Researcher: How can a nanobody hold a surface where oily side chains sit among positively charged arginines? It needs greasy contact in one place and polar or acidic partners in another, without burying a charge it cannot satisfy. The target is the ribonuclease P protein component from Candidatus Uhrbacteria, part of the enzyme that trims precursor tRNA.
Target sequence: MLTRPQRLVREEDFTRVYRRGRQARGGWLTLRVGPGLRGQTRFGIVVPNAVVARAVNRNRIRRQLRALIAHEFSTFPNGFDCIFQVHASPPRTMAEIKAEFMQVREKLNRHS
Starting nanobody, our first template: EVQLVESGGGLVQAGGSLRLSCVASGIGASTDYMAWYRQPPGNERDWVATIWDDDTYYADSVKGRFTVSRDNAKNTLYLQMNSLEPEDTATYYCWDIFKQIWGQGTLVTVSS

Predicted structure:
């Protein structure tokens, strides 16, 4: 049975991950993983207006990232809070988006 | 490579205490970002506690009864379990968060 990741919705939870989380920064996407206070791993997606000005484009990248989260995080252990933050103009194709998504995930692992 | 080995499990009566150990060995081993999980018989693996650098976090079901600690000189993570209840019966695993490595587990049985 697949467990779907819950959404991170409270501002206090976002603040905790920003303050205490560990991050990996790619070209346009940053992943932060922090300790969670709940049994289920939760995630949030932040797409600032200053970075992606048009709502249709913000909604598209949110949808694409949410699909990747659902697919690639289904086996991630519970107990954590995660934030995906778009910090520069994202690419348009899912293939390019997935490449960066996977890169930032791998960067969180210590490589040496 | 990093390996995790849990120990300290056994049979204990309700109200009793146990201390579990998780020894991390190999190049790059550390106890800075680790968690304890447990898998009750016939159930999924549940989050128990996290050590995140200098901070600790606990599932609601174990708060006040369980304490995580570590000995960095020995690369060992501990779980002190007090006031044990039959529902604490499970195989307990340690997990290295960013290396994504599980230990083999240690069985704790709490009898009434």
């Amino acid at each position: 049975m697949l467990t779907r990741p819950q959404r991170l919705v409270r501002e206090e939870d976002f603040t905790r991950v920003y303050r205490r989380g560990r991050q990996a920064r790619g070209g346009w996407l940053t992943l932060r993983v922090g300790p969670g206070l709940r049994g289920q791993t939760r995630f949030g997606i932040v797409v600032p207006n200053a970075v992606v000005a048009r709502a249709v484009n913000r909604n598209r990248i949110r949808r694409q990232l949410r699909a990747l989260i659902a697919h690639e995080f289904s086996t991630f252990p519970n107990g954590f809070d995660c934030i995906f933050q778009v910090h520069a103009s994202p690419p348009r194709t899912m293939a390019e988006i997935k490449a960066e998504f996977m890169q930032v995930r791998e960067k969180l692992n210590r490589h040496s | 490579e990093v390996q995790l080995v849990e120990s300290g499990g056994g049979l204990v009566q309700a109200g009793g205490s146990l201390r579990l150990s998780c020894v991390a060995s190999g190049i790059g081993a550390s106890t800075d970002y680790m968690a304890w999980y447990r898998q009750p018989p016939g159930n999924e693996r549940d989050w128990v506690a996290t050590i995140w650098d200098d901070d600790t976090y606990y599932a609601d079901s174990v708060k006040g009864r369980f304490t995580v600690s570590r000995d960095n000189a020995k690369n060992t993570l501990y779980l002190q379990m007090n006031s044990l209840e039959p529902e604490d019966t499970a195989t307990y695993y340690c997990w290295d968060i960013f290396k994504q490595i599980w230990g083999q587990g240690t069985l704790v049985t709490v009898s009434s």

Modeller: All structures and outcomes here are computed, not measured. Numbering simply counts along each chain, not by an antibody scheme. In the starting model, the binder's Trp52 (CDR2) lies over target Val33, Gly34, Pro35 and Phe80 and hydrogen-bonds to the backbone of Arg20. Binder Tyr57 covers Pro35 and Leu37. From CDR3, Trp95 meets Pro77, Ile97 meets Phe80, and Phe98 meets Arg22 and Leu108. Framework residues Tyr37, Trp47 and Trp102 add contacts around Pro77 and Asn78.

Researcher: Trial 1 pairs W52F in CDR2 with Q100D in CDR3: a smaller aromatic, and a new negative charge. What happens?

Modeller: The pair is predicted to destabilize the complex strongly, so the template stays. Trp52 had its broad contact and the bond to Arg20's backbone; Gln100 only grazed Phe76 and Asn109. The variant has no reliable placement. Phe cannot make Trp's side-chain hydrogen bond, which may contribute, but the two effects can't be separated.

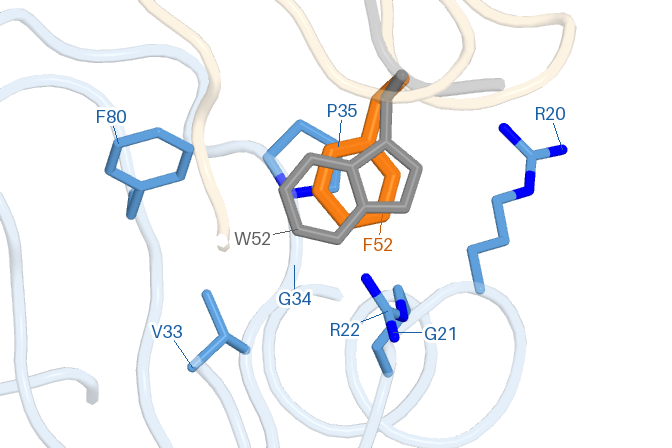
W52F, with the old side chain gray, the new one orange and target residues, including Arg20, Val33, Pro35 and Phe80, in blue. The close-ups each come from a single predicted structure, whose polar contacts are dashed; the description keeps to bonds found in a majority of the models.

Researcher: Trial 2 stays in CDR3 with K99T and Q100H. One removes a positive charge; the other brings in an aromatic ring.

Modeller: This variant ranks far worse, and the template is unchanged. Both original residues touched the target lightly, Lys99 at Asn109 and Gln100 at Phe76 and Asn109. Such slight contacts don't explain so large a predicted loss, and the model offers no dependable new pose to inspect.

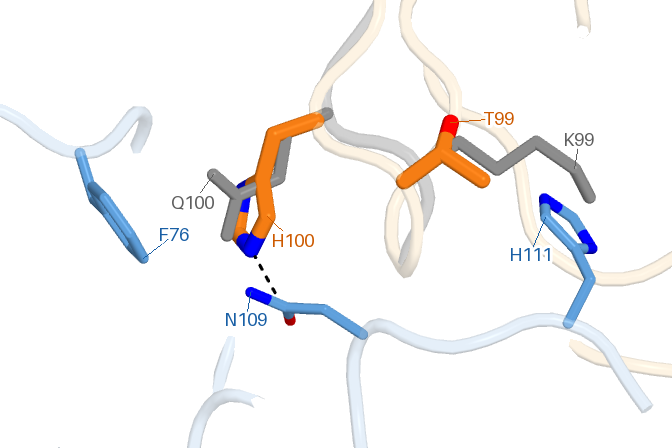
K99T and Q100H beside target Phe76, Asn109 and His111.

Researcher: Trial 3 combines Y33I in CDR1 with I97V in CDR3. Both new side chains are greasy, but smaller.

Modeller: The complex is predicted to be much less stable, so neither substitution is kept. Tyr33 had a marginal contact with target Arg22, while Ile97 sat against Phe80. Val fills less space than Ile, so weaker cover of Phe80 is a possible factor, though Y33I could equally be to blame.

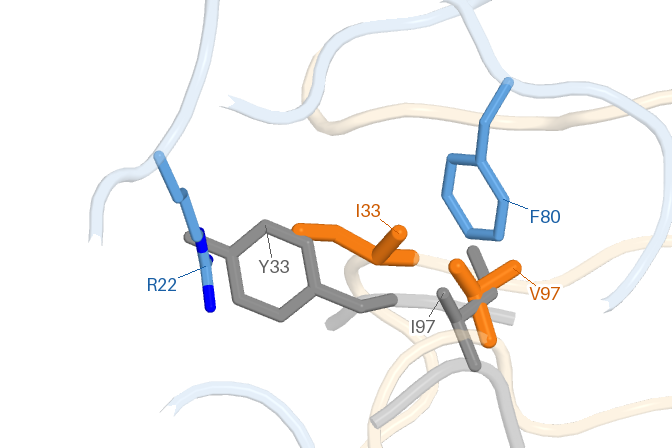
Y33I and I97V near target Arg22 and Phe80.

Researcher: Trial 4 puts a small polar residue in CDR2, Y57N, and a large aromatic in CDR3, Q100W.

Modeller: It is predicted to bind far worse; the template holds. Tyr57 had packed against Pro35 and Leu37 and hydrogen-bonded to Arg20, whereas Gln100 made only glancing contact. Asn offers less oily surface to Pro35 and Leu37, a plausible cost, but Q100W may matter as well.

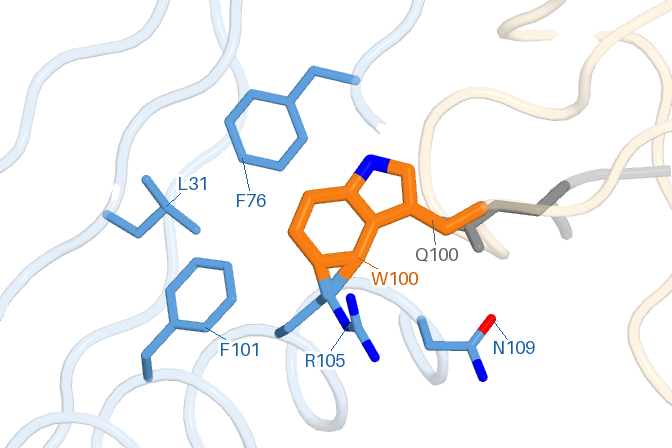
Q100W among target Leu31, Phe76, Phe101, Arg105 and Asn109.

Researcher: Trial 5 moves bulk around within CDR2: T50W and W52I.

Modeller: A large predicted destabilization follows, and the template remains. Thr50 brushed Phe80, while Trp52 supplied the main CDR2 contact. Ile is greasy but has no group for the hydrogen bond to Arg20's backbone, which may hurt. Whether Trp50 also crowds the site is unresolved.

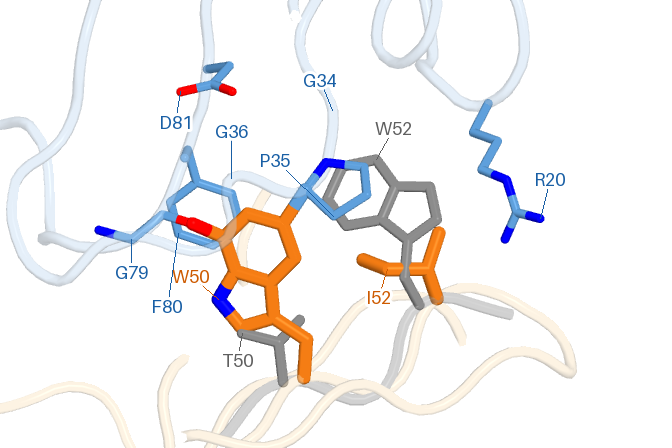
T50W and W52I with target Arg20, Gly34, Pro35 and Phe80 among the residues drawn.

Researcher: Trial 6 takes away two tyrosines, with Y33N in CDR1 and Y57I in CDR2.

Modeller: The double variant ranks far worse and is dropped. Tyr33 lay at the edge of Arg22; Tyr57 had Arg20, Pro35 and Leu37. Losing both aromatic rings may be costly, but the trial doesn't show which loss counts.

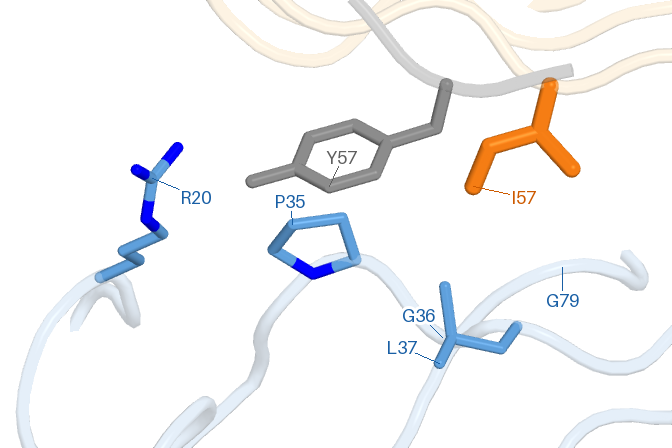
Y57I near target Arg20, Pro35, Gly36, Leu37 and Gly79.

Researcher: Trial 7 revisits those positions more gently: Y33F and Y57F keep the rings and remove the hydroxyls.

Modeller: Predicted binding is essentially level, so the template is retained. Phe57 still covers Pro35 and Leu37 but gives up the hydrogen bond to Arg20, while Phe33 now rests more firmly on Arg22. The preserved packing probably offsets the lost bond.

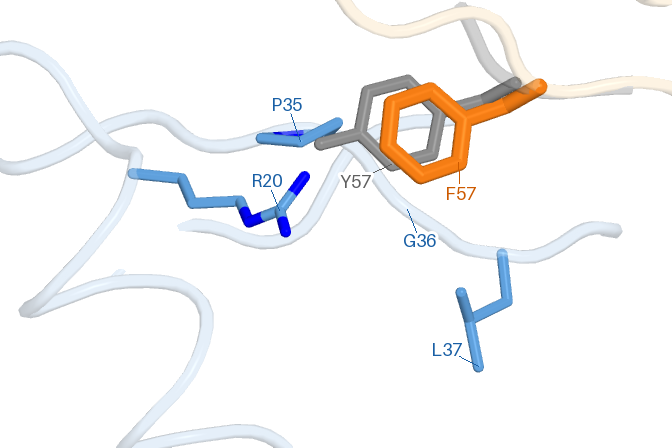
Y57F with target Arg20, Pro35, Gly36 and Leu37.

Researcher: Trial 8 returns to CDR2 with T50F and W52D, an added ring beside an acid.

Modeller: The complex is predicted to be severely destabilized, leaving the template in place. Trp52's contacts with Val33, Pro35 and Phe80 have no trustworthy replacement. A charged Asp is poorly suited to that oily surface, a likely part of the problem, although T50F is untested alone.

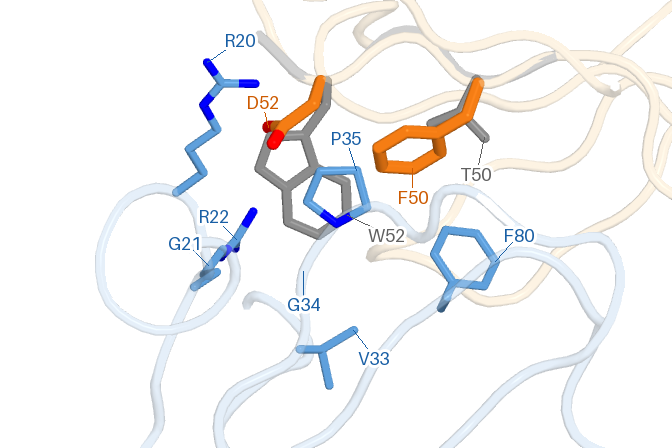
T50F and W52D laid onto the earlier design's pose, with target Arg20, Val33, Pro35 and Phe80 among the residues drawn.

Researcher: Trial 9 joins D55N in CDR2, which removes a negative charge, to F98I in CDR3, which removes a ring.

Modeller: That pair ranks far below the template, which stands. Asp55 had a slight contact with Arg20, and Phe98 packed on Arg22 and Leu108. Asn loses the charge that complements Arg20, one possible reason; F98I may be another.

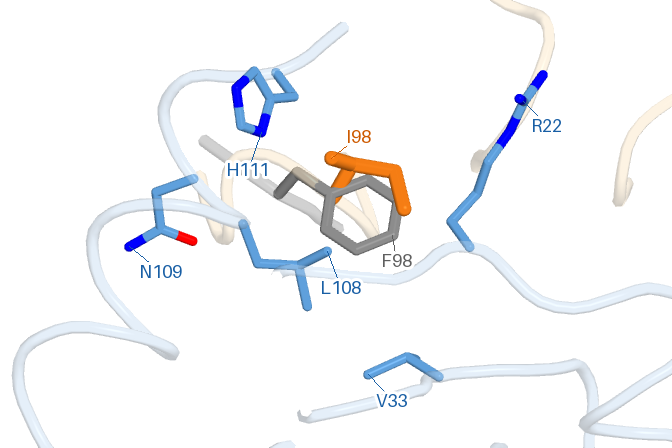
F98I near target Arg22, Val33, Leu108, Asn109 and His111.

Researcher: Trial 10 also touches both loops. D55E keeps the acid but lengthens it; W95M swaps a CDR3 ring for a flexible, greasy chain.

Modeller: The pair is predicted to stabilize the complex and becomes the new template. Glu55 forms a salt bridge with Arg20, where Asp55 barely reached. Residue 95 shifts from Pro77 to Asn78, and Gln100 now packs on Pro77. Trp52 loses Gly21, and Tyr57 loses its hydrogen bond to Arg20. The salt bridge is the likeliest benefit, but W95M's share is unknown.

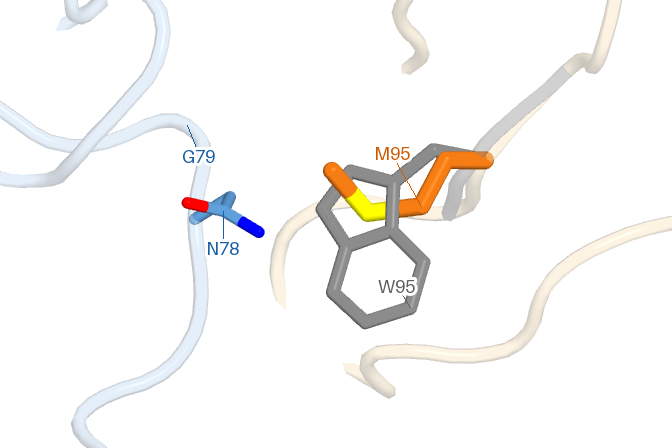
W95M near target Asn78 and Gly79, with the old binder laid onto the new pose.

Researcher: On this template, trial 11 makes Y33F again, now with Y57V, so position 57 has no ring at all.

Modeller: It ranks about equal, and the template keeps Tyr at both positions. Tyr57 had touched Arg16, Pro35 and Leu37; Val57 holds only Leu37. Phe33 keeps Arg22, Trp47 gains Gly39, and Phe98 loses Val33. A modest greasy side chain seems sufficient at 57 in this setting.

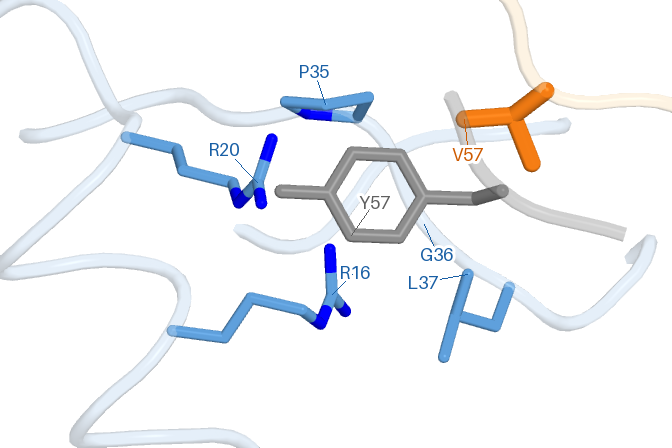
Y57V with target Arg16, Arg20, Pro35, Gly36 and Leu37.

Researcher: Trial 12 is a single substitution, F98E. Could an acid in CDR3 profit from nearby Arg22?

Modeller: It is predicted to bind far worse, so Phe98 stays in the template. Phe98 touched Arg22 but also Val33 and Phe80, and no credible pose replaces those contacts. Placing a charge against the two oily residues probably costs more than Arg22 can repay.

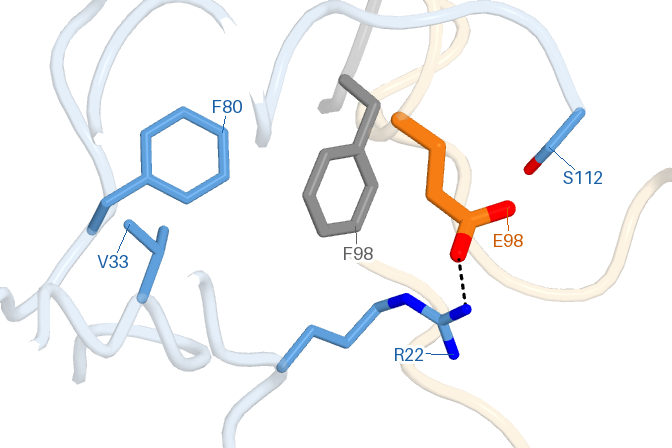
F98E beside target Arg22, Val33, Phe80 and Ser112.

Researcher: Trial 13 changes only CDR3 position 97, I97F, from a branched greasy chain to a larger aromatic one.

Modeller: I97F ranks better and is carried forward. Ile97 touched Gly79 and Phe80; Phe97 keeps Phe80 and adds Val33, Phe76 and Pro77. Tyr33 also gains a hydrogen bond to Arg22 and Trp47 reaches Gly39, while Phe98 gives up Val33. The larger ring's wider oily contact is the probable reason.

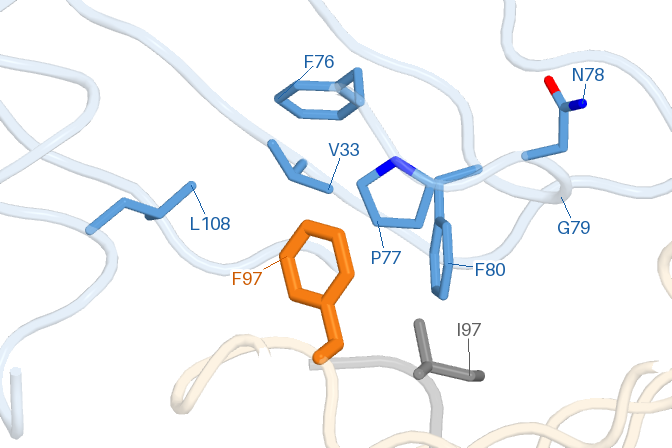
I97F among target residues including Val33, Phe76, Pro77 and Phe80.

Researcher: Trial 14 tests Q100Y alone, giving the end of CDR3 a polar aromatic.

Modeller: The substitution is predicted to bind worse, so Gln100 is kept. Oddly, Tyr100 gains contacts: beyond Gln100's Pro77, it packs on Thr75 and Asn109 and hydrogen-bonds to Thr75's backbone. Tyr33 loses its bond to Arg22, but the contacts don't settle why the ranking falls.

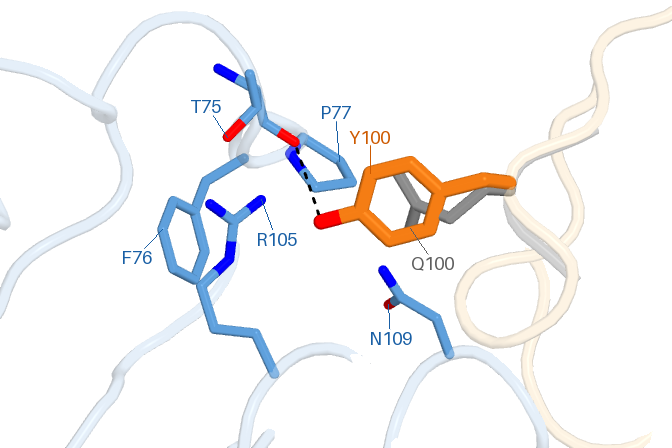
Q100Y with target Thr75, Phe76, Pro77, Arg105 and Asn109.

Researcher: Trial 15 pairs T31V in CDR1 with M95W, which restores the original CDR3 ring on the current template.

Modeller: This combination is predicted to stabilize the complex further, and it becomes the template. Met95 covered Pro77 and Phe80; Trp95 covers both plus Phe76. Tyr37 regains Pro77, and Trp52 and Phe97 reach Arg22. In exchange, Tyr33 loses its bond to Arg22, Phe97 leaves Phe80, and Phe98 leaves Leu108. Residue 31 has no steady target contact before or after, so Trp95's broad ring is the likelier contributor, though not an isolated one.

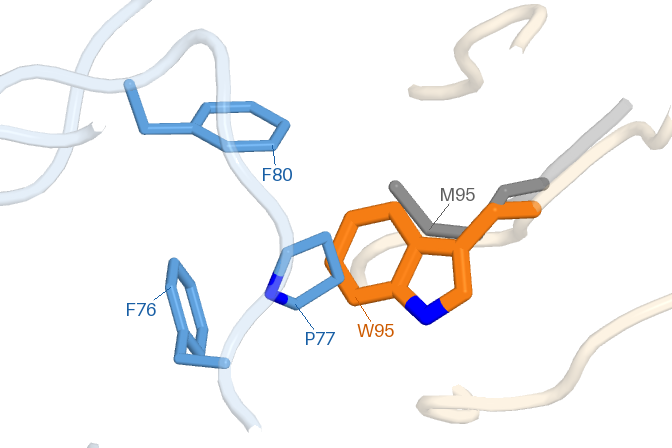
M95W against target Phe76, Pro77 and Phe80.

Researcher: Trial 16 isolates F98T, a small polar residue in place of the ring.

Modeller: The ranking hardly moves, and the template keeps Phe98. Phe98 packed on Arg22 and His111; Thr98 retains only His111. With Phe97 also on Arg22, the ring at 98 may now be less necessary.

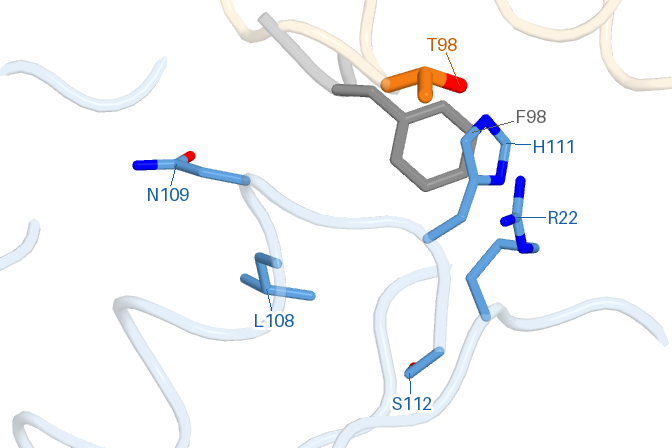
F98T near target Arg22, Leu108, Asn109, His111 and Ser112.

Researcher: Which design stands at the end, and how does it differ from the start?

Modeller: The trial 15 design is the overall best, and it ranks far better than the starting one. Its net substitutions are T31V, D55E and I97F; position 95 is Trp again.
Final nanobody: EVQLVESGGGLVQAGGSLRLSCVASGIGASVDYMAWYRQPPGNERDWVATIWDDETYYADSVKGRFTVSRDNAKNTLYLQMNSLEPEDTATYYCWDFFKQIWGQGTLVTVSS

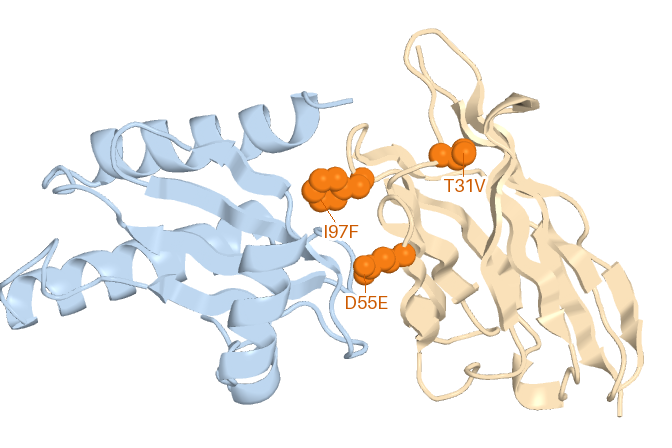
The whole final complex, target pale blue and binder pale orange, with side chains that differ from the start as orange spheres.

Researcher: What does this target want from a binder?

Modeller: The predictions favor a broad aromatic surface with an acid at its edge. Trp52 looks central, over Val33, Gly34, Pro35 and Phe80 in most models: Phe, Ile and Asp all fail there, though always alongside a second substitution. Position 97 favors Phe, the best-isolated gain. Trp95 suits the Phe76, Pro77 and Phe80 patch, with the caution that both changes there came in pairs.

Researcher: And the charged and more tolerant positions?

Modeller: At 55, Glu is favored for its salt bridge with Arg20, although D55E was never tested alone. Position 57 needs some greasy contact with Leu37 but not necessarily a ring, since Phe and Val both hold level; the Ile and Asn failures came with other changes. Position 33 accepts Phe as readily as Tyr. At 98, avoid Glu; Thr is tolerated in the latest template, while Ile remains unclear. Leave Gln100 alone, as no replacement helps, and Tyr shows that extra contacts don't guarantee a better predicted complex.